The target is a WbuC family cupin fold metalloprotein from Sphingomonadales.

Target sequence: MPNLADLTPAFLDELSEAALRSDRRRMHYCIHADHSDPVQMMVNAVAPDSYIRPHRHSLDPKVEHLSALRGTFACFVFDDAGEVLSSKIFGEHGDAPFGITLPPEAWHTVVALDDGAILLEVKQGPFRPELAKEPADWSPEEGTAEGAALIERLRAGLPPLS

Starting minibinder sequence: MSNEVYVEEGKEYRLELGEFGYIDVSVEKDGDDIVVDFLYVDPDGEVIADSADADETQLSNGAVVVKLTDEMSILVRYDEDKKAYKVMQLMH

Predicted complex (target, then binder):
């Protein structure tokens, strides 16, 4: 018997718990079946201390949308030298937008601002992993003390929440 | 192709992963524990991981997360409505 696939609150709780136990402090579930799908869609549980290396998508330019399915996030956009050009809080916070759409040439990262935050990511397919992300040369590698320091500095630069 | 499959206790099922290959998986109950037996095979036919060496983590609700590679895990939990185990591919 066919069933509707769904993203239940219980599953999202499981995804968040699994993220906390992972080395990268994040974990995602792909809603799309494979990389050939014309719509790439996933939910990504991101712990507040998960450092996503600043990057852009200009090697295989695709429109990318990010919505906060749970909690709040901050998106940081950088210039070519690594200085913050702008930041935007999105999610369940006051009058903040629920989501943002990024041009492929923008150097960016996202930081989760709440425990249990879940990001909904939607992107044009097909997905080509070898071309998907261009890391910023000035940015630290994941899993380093320098990366952890960068995410703390970015968070400290935000206006107070609540 | 799908990132999930429902597995009846004691029967082997294949989760097709497209360009990542496939996982043959079976799930059994051993007392209060969920026992996951699997074989992950890449598209070239190479065995990448199996249940003999895998790291497992039990979540607070009894679901089990089994690490397959540095980038991939499966989550296994019992679904009362389906009377079967749901096996889902997760990425990290």
């Amino acid at each position: 018997m066919p069933n509707l696939a769904d993203l239940t609150p219980a599953f999202l709780d499981e995804l968040s718990e699994a993220a906390l136990r992972s080395d990268r402090r994040r974990m995602h579930y792909c809603i799309h079946a494979d990389h050939s799908d014309p719509v790439q869609m996933m939910v990504n549980a991101v712990a507040p201390d998960s450092y996503i290396r600043p990057h852009r998508h200009s090697l295989d330019p695709k429109v990318e949308h990010l919505s906060a399915l749970r909690g709040t996030f901050a998106c940081f956009v950088f210039d070519d030298a690594g200085e913050v050009l702008s930041s935007k809080i999105f999610g369940e916070h006051g009058d903040a937008p629920f989501g943002i759409t990024l041009p492929p040439e923008a150097w960016h990262t996202v930081v989760a601002l709440d425990d249990g935050a879940i990001l909904l990511e939607v992107k044009q397919g097909p997905f080509r992993p070898e071309l998907a992300k261009e890391p910023a040369d000035w940015s630290p590698e994941e899993g380093t003390a320098e990366g952890a320091a960068l995410i703390e500095r970015l968070r400290a630069g935000l206006p107070p929440l609540s | 192709m799908s990132n999930e499959v429902y597995v009846e206790e004691g029967k082997e099922y294949r989760l097709e992963l497209g360009e990542f290959g496939y996982i043959d998986v079976s799930v059994e109950k051993d007392g209060d524990d969920i026992v996951v037996d699997f074989l992950y095979v890449d598209p070239d036919g190479e065995v990448i991981a199996d249940s003999a060496d895998a790291d497992e983590t039990q979540l607070s609700n009894g679901a089990v997360v089994v690490k397959l590679t540095d980038e991939m895990s499966i989550l296994v939990r019992y679904d009362e409505d389906k009377k079967a185990y749901k096996v889902m591919q997760l990425m990290h």

All structures here, and every gain, loss or tie, are computed rather than measured.

The first variant gives the binder aspartate in place of Glu19 and isoleucine in place of Ala63, and it scores far below the starting design. Glu19 hydrogen-bonds to target His35, while Ala63 just grazes target Glu14. Aspartate may fall short, or isoleucine may crowd its strand, but there is no reliable model of the new complex to show which.

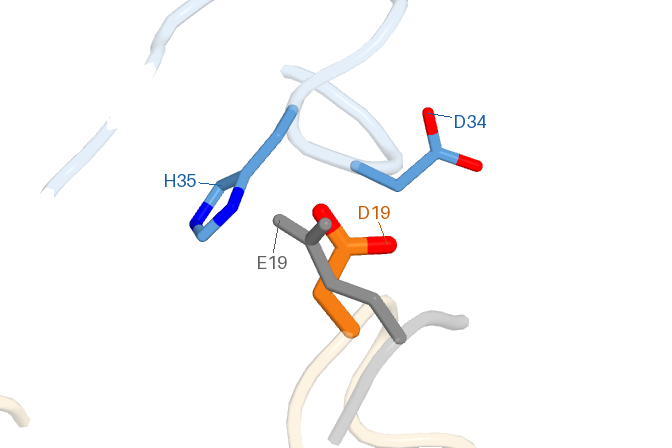
Aspartate in place of Glu19 near target Asp34 and His35, with the old side chain gray, the new one orange and target residues blue. Each close-up shows one of several predicted models, with close polar atoms joined by dashes; the discussion ignores those that don't recur across predictions.

Tyrosine in place of Leu59, with valine in place of Leu75, scores far below the start. Both leucines rest against Glu14 on a target helix, and Leu59 also meets target Glu17. The variant cannot be placed with confidence; enlarging one side chain while shortening the other plausibly spoils their fit.

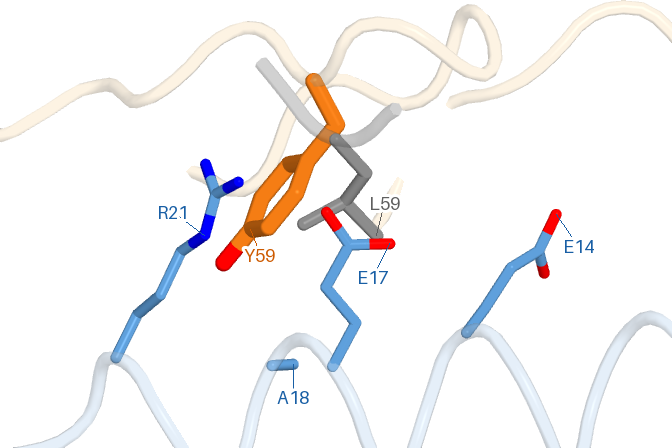
Tyrosine in place of Leu59, overlaid on the earlier pose, with target Glu14, Glu17, Ala18 and Arg21.

With glutamate in place of Asn3 and proline in place of Ser60, the design falls far below the start. Asn3 hydrogen-bonds to the backbone of target Cys30 and His32, and Ser60 bonds to target Glu17 through both backbone and side chain. The new pose is uncertain, but glutamate lacks asparagine's donor group, and proline has neither a hydroxyl nor a backbone NH.

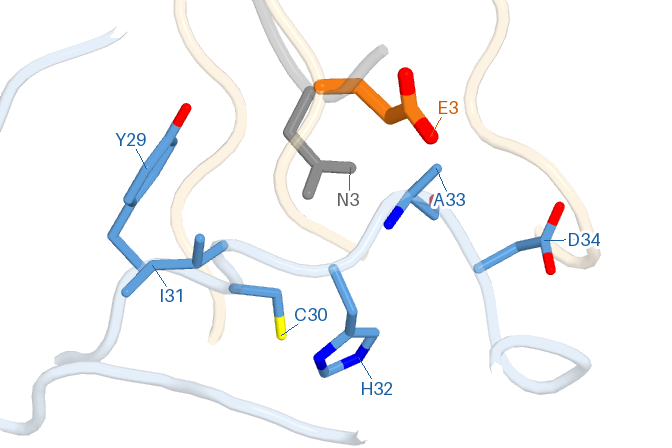
Glutamate in place of Asn3, overlaid on the earlier pose, with target Tyr29 through Asp34.

A variant with glutamate in place of Met1 and isoleucine in place of Asn3 scores far below the start. No dependable complex emerges. Met1 lies against target Asp34, which could repel glutamate, and isoleucine cannot reproduce the side-chain hydrogen bonds of Asn3.

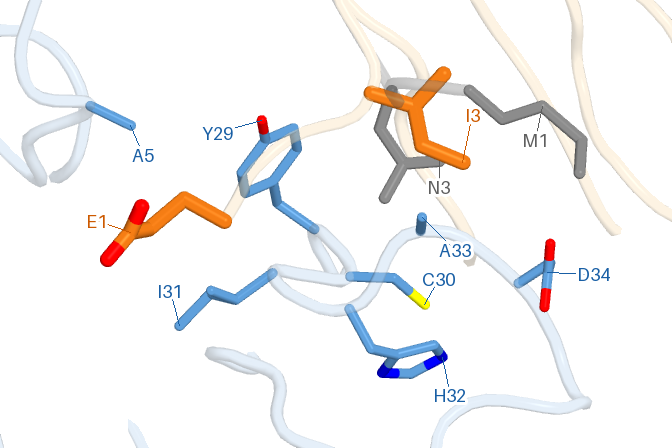
Glutamate in place of Met1 and isoleucine in place of Asn3, overlaid on the earlier pose, with target Ala5 and Tyr29 through Asp34.

Arginine in place of Glu19 and phenylalanine in place of Met91 score about level with the start, which remains the current lead. Arg19 touches target His35 but loses the hydrogen bond. Phe91 keeps the backbone pairing with target His28, which needs no particular side chain, and adds contact with target Cys30.

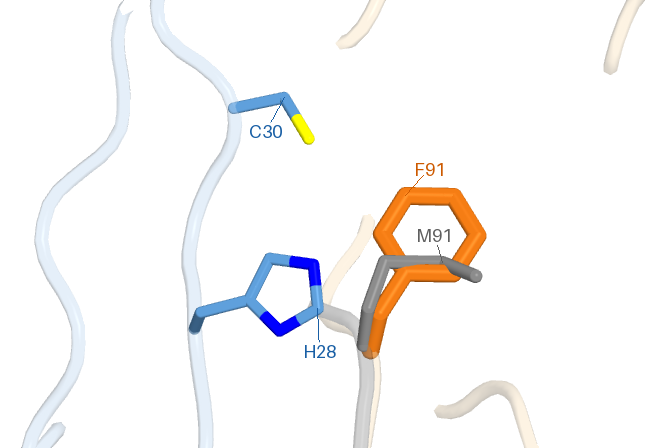
Phenylalanine in place of Met91, with target His28 and Cys30.

Phenylalanine in place of Leu90, with aspartate in place of Met91, lands far below the current lead. Leu90 sits in a hydrophobic patch formed by target Phe11, Leu15, Met27 and Tyr29. Without a trustworthy pose the cause is conjectural: the ring may be too bulky, or aspartate, a poor strand former, may upset the pairing with target His28.

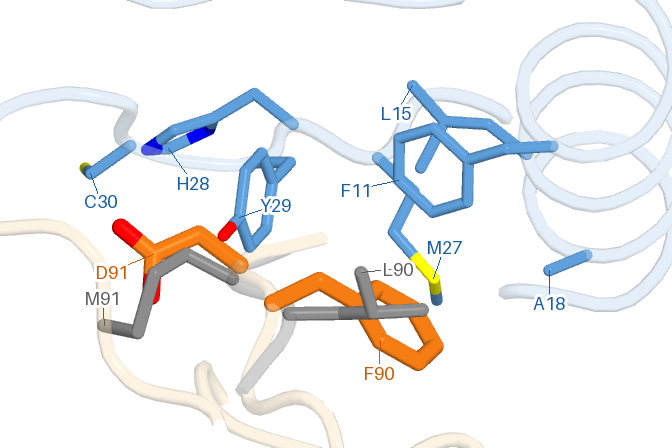
Phenylalanine in place of Leu90 and aspartate in place of Met91, overlaid on the earlier pose, with target residues including Phe11, Leu15 and His28.

Glycine in place of Ser60 and valine in place of Leu90 roughly tie with the current lead and are not kept. Gly60 retains only the backbone bond to target Glu17, and the shorter Val90 no longer reaches target Phe11. Binder Lys67 loses its salt bridge to target Asp23, but new contacts with target Glu14, Ser22 and Arg24 may compensate.

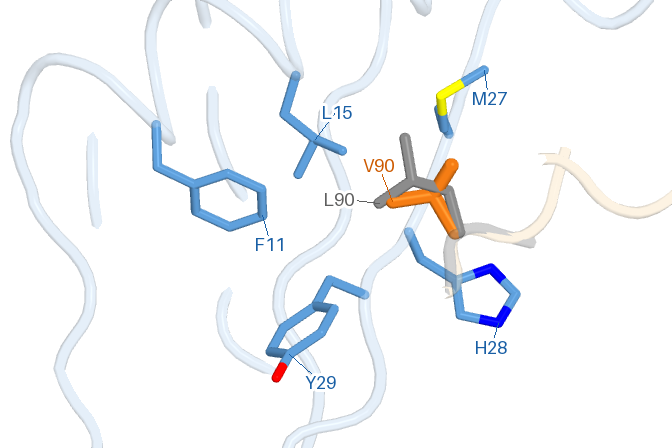
Valine in place of Leu90, with target Phe11, Leu15, Met27, His28 and Tyr29.

With serine in place of Met1 and glutamine in place of His92, the variant scores above the start and becomes the current lead. Ser1 only brushes target Ala33 and Asp34. Gln92 keeps histidine's contact with target Met27 and adds a hydrogen bond to target Ser22, while binder Met91 gains another bond to target His28. The flexible amide seems to suit this polar loop, although neither mutation is tested alone.

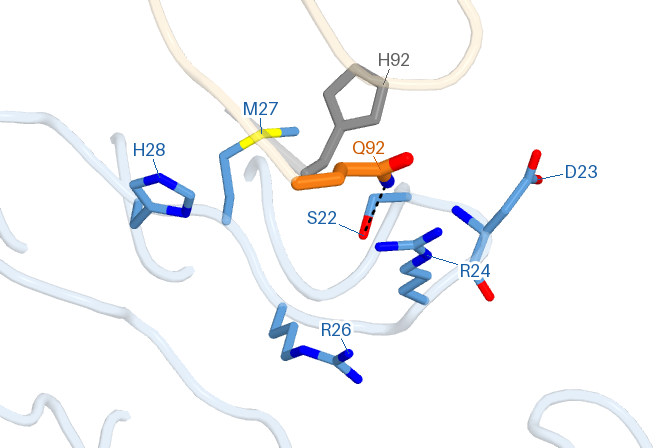
Glutamine in place of His92, with target residues including Ser22, Asp23, Arg24 and Met27.

Glutamine in place of Leu90, with tryptophan in place of Met91, scores far below the new lead. The binding mode is unresolved. Burying a polar amide in leucine's hydrophobic site is probably costly, and tryptophan may be too large beside target His28.

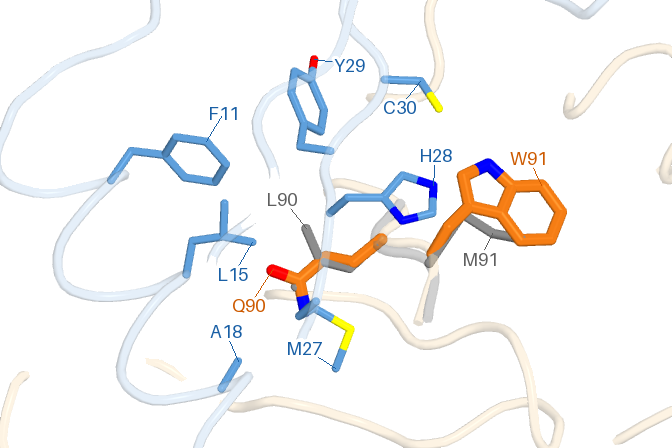
Glutamine in place of Leu90 and tryptophan in place of Met91, overlaid on the earlier pose, with target residues including Phe11, Met27 and His28.

Valine in place of Leu90 and arginine in place of Met91 score on a par with the current lead, which stands. Valine again gives up target Phe11, while Arg91 preserves both backbone bonds to target His28. Binder Gln92 trades packing against target Ser22 for bonds to the backbone of target Asp23 and Arg24.

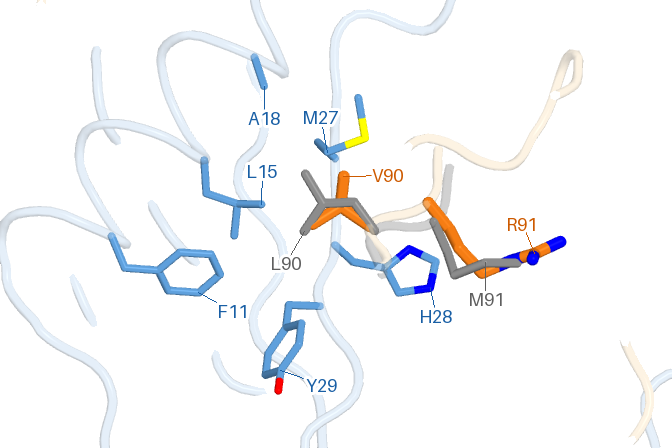
Valine in place of Leu90 and arginine in place of Met91, with target residues including Phe11, Leu15 and His28.

Aspartate in place of Glu19, with asparagine in place of Lys86, scores about the same as the current lead and is set aside. Asp19 loses the hydrogen bond to target His35, and position 86 makes no lasting contact either way. Among other shifts, binder Glu71 gains a salt bridge to target Arg24. Since aspartate is tolerated here, Ile63 becomes the likelier cause of the first variant's drop.

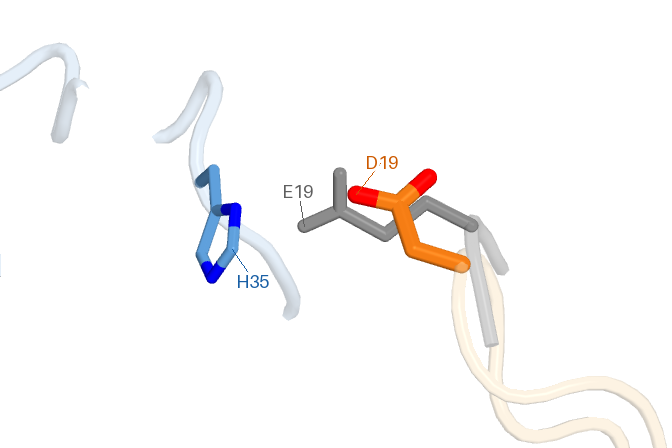
Aspartate in place of Glu19, with target His35.

Given glutamine in place of Glu19 and threonine in place of Leu90, the binder scores below the current lead. It docks differently: Gln19 leaves target His35 for Glu130, and Thr90 leaves the hydrophobic patch for target Cys30. A small polar side chain may anchor this strand poorly.

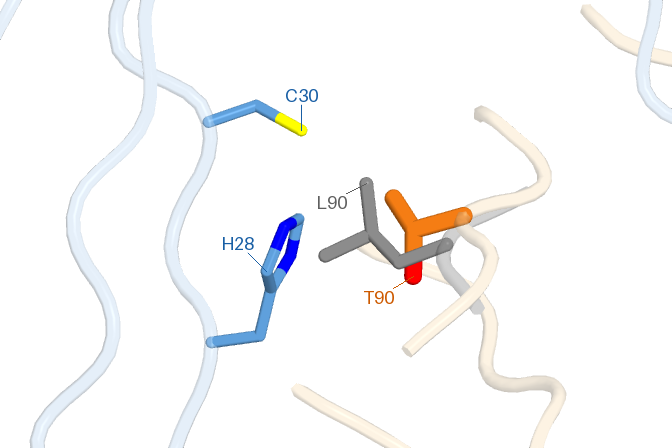
Threonine in place of Leu90, with the old binder overlaid on the new pose, beside target His28 and Cys30.

Aspartate in place of Tyr6 and arginine in place of Gln89 score above the current lead, and both are carried forward. Position 6 has no persistent target contact, and position 89 only skims target Tyr29, before and after. Binder Glu19 gains a bond to the backbone of target His35, but contacts at the mutated sites do not explain the improvement.

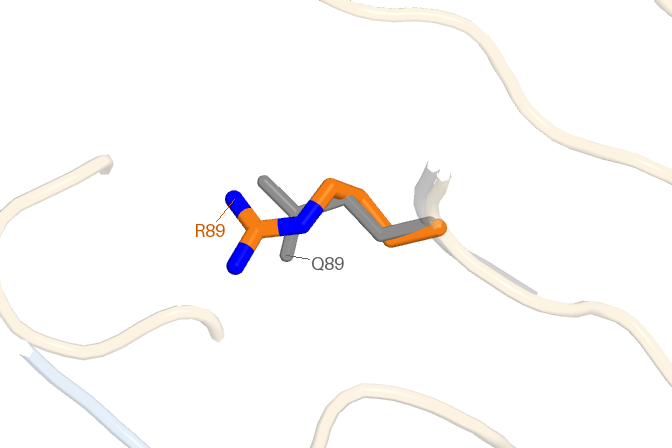
Arginine in place of Gln89, with no target residue near enough to draw.

Leucine in place of Ser1, with aspartate in place of Leu75, drops far below the current lead. In that lead, Ser1 hydrogen-bonds to target Asp34, which a leucine side chain cannot do. Leu75 lies against target Glu14, where aspartate would bring like charges together. Either could matter, as no convincing pose is found.

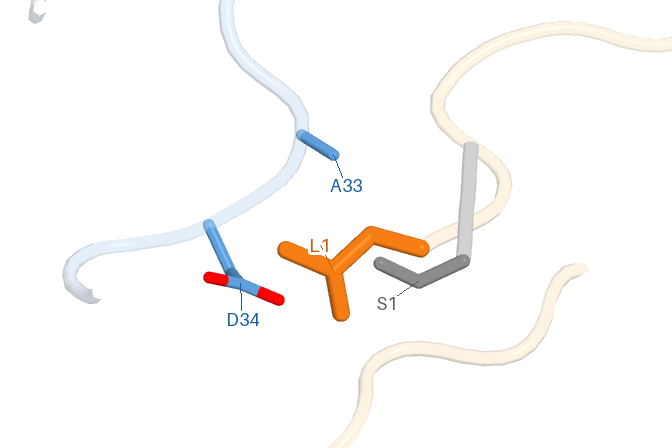
Leucine in place of Ser1, overlaid on the earlier pose, with target Ala33 and Asp34.

A variant with isoleucine in place of Glu4 and alanine in place of Gly18 scores above the current lead and replaces it. Position 4 exchanges a hydrogen bond to target Tyr29 for packing against target Asp6. Ala18 meets target Asp34, where glycine had no stable contact. Binder Ala63 and Leu75 also pick up target Glu14 and Phe11, respectively, so broader packing may underlie the pair's gain.

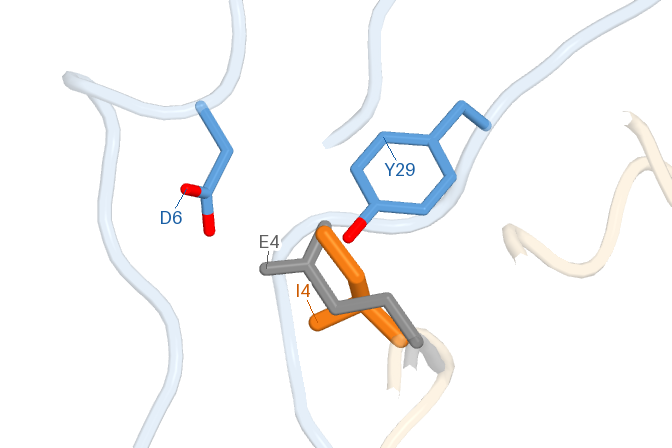
Isoleucine in place of Glu4, with target Asp6 and Tyr29.

Serine in place of Arg89 and valine in place of Leu90 score below the current lead. Position 89 remains marginal to the interface, but both Val90 and binder Leu75 lose target Phe11, and binder Phe20 loses target His35. Valine was tolerated twice, so the decline may reflect Ser89 or the changed background.

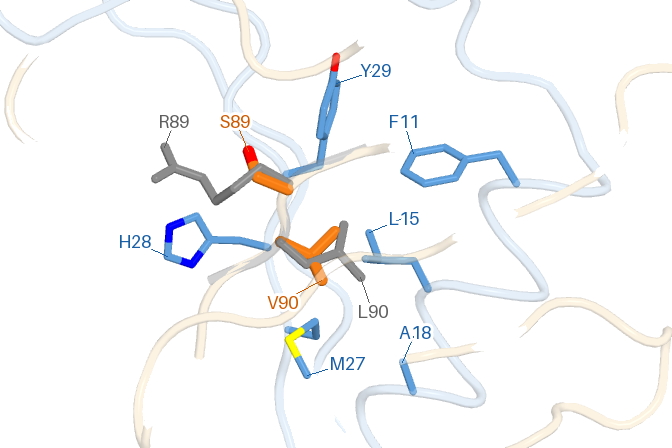
Serine in place of Arg89 and valine in place of Leu90, with target residues including Phe11, Leu15, Met27 and Tyr29.

With aspartate in place of Leu59 and alanine in place of Leu90, the design scores far below the current lead. Leu59 spans target Glu14, Glu17 and Arg21, whereas Asp59, perhaps repelled by the glutamates, scarcely reaches Arg21. Binder Thr57 and Gln58 also lose that arginine. Of the hydrophobic patch, Ala90 retains only target Met27.

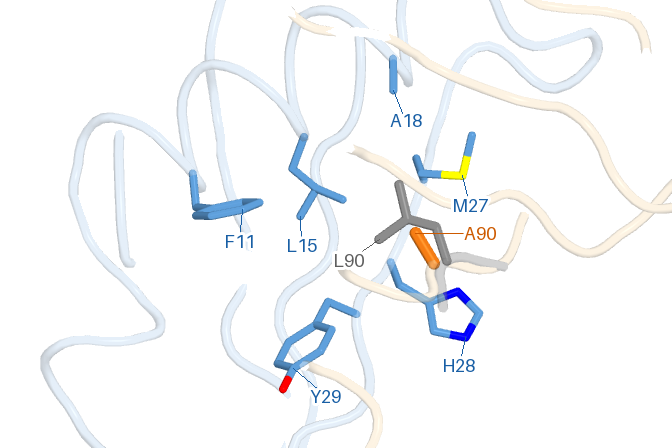
Alanine in place of Leu90, with target residues including Phe11, Leu15, Met27 and Tyr29.

The best design carries Ser1, Ile4, Asp6, Ala18, Arg89 and Gln92. It scores far above the start, and its interface is predicted with confidence.

Final sequence: SSNIVDVEEGKEYRLELAEFGYIDVSVEKDGDDIVVDFLYVDPDGEVIADSADADETQLSNGAVVVKLTDEMSILVRYDEDKKAYKVMRLMQ

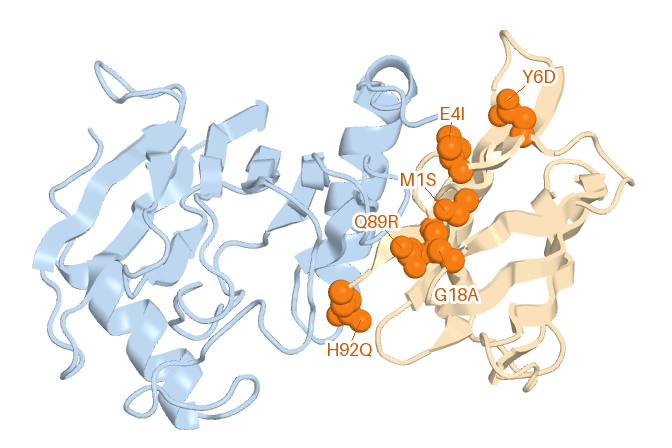
The final complex, with the target pale blue, the binder pale orange and side chains that differ from the start as orange spheres.

The predictions favor leucine at binder position 90, against target Phe11, Leu15, Met27 and Tyr29, with valine sometimes tolerated. They also favor leucines at 59 and 75 along the target helix, surrounded by polar contacts from binder Ser60 to target Glu17 and from binder Asn61 and Arg77 to target Glu14. Binder position 91 pairs with target His28 through its backbone and accepts methionine, phenylalanine or arginine.

At the edges, the preferred binder has neutral hydrogen-bonding side chains at 1, 3 and 92 and nonpolar ones at 4 and 18. Its Glu19 bonds to target His35 but appears replaceable. Because all mutations come in pairs, the cautions are inferences: avoid acidic residues at 1, 59 and 75, which face target carboxylates; extra bulk at 59 or 63; proline at 60; loss of Asn3; and polar, tiny or aromatic side chains at 90.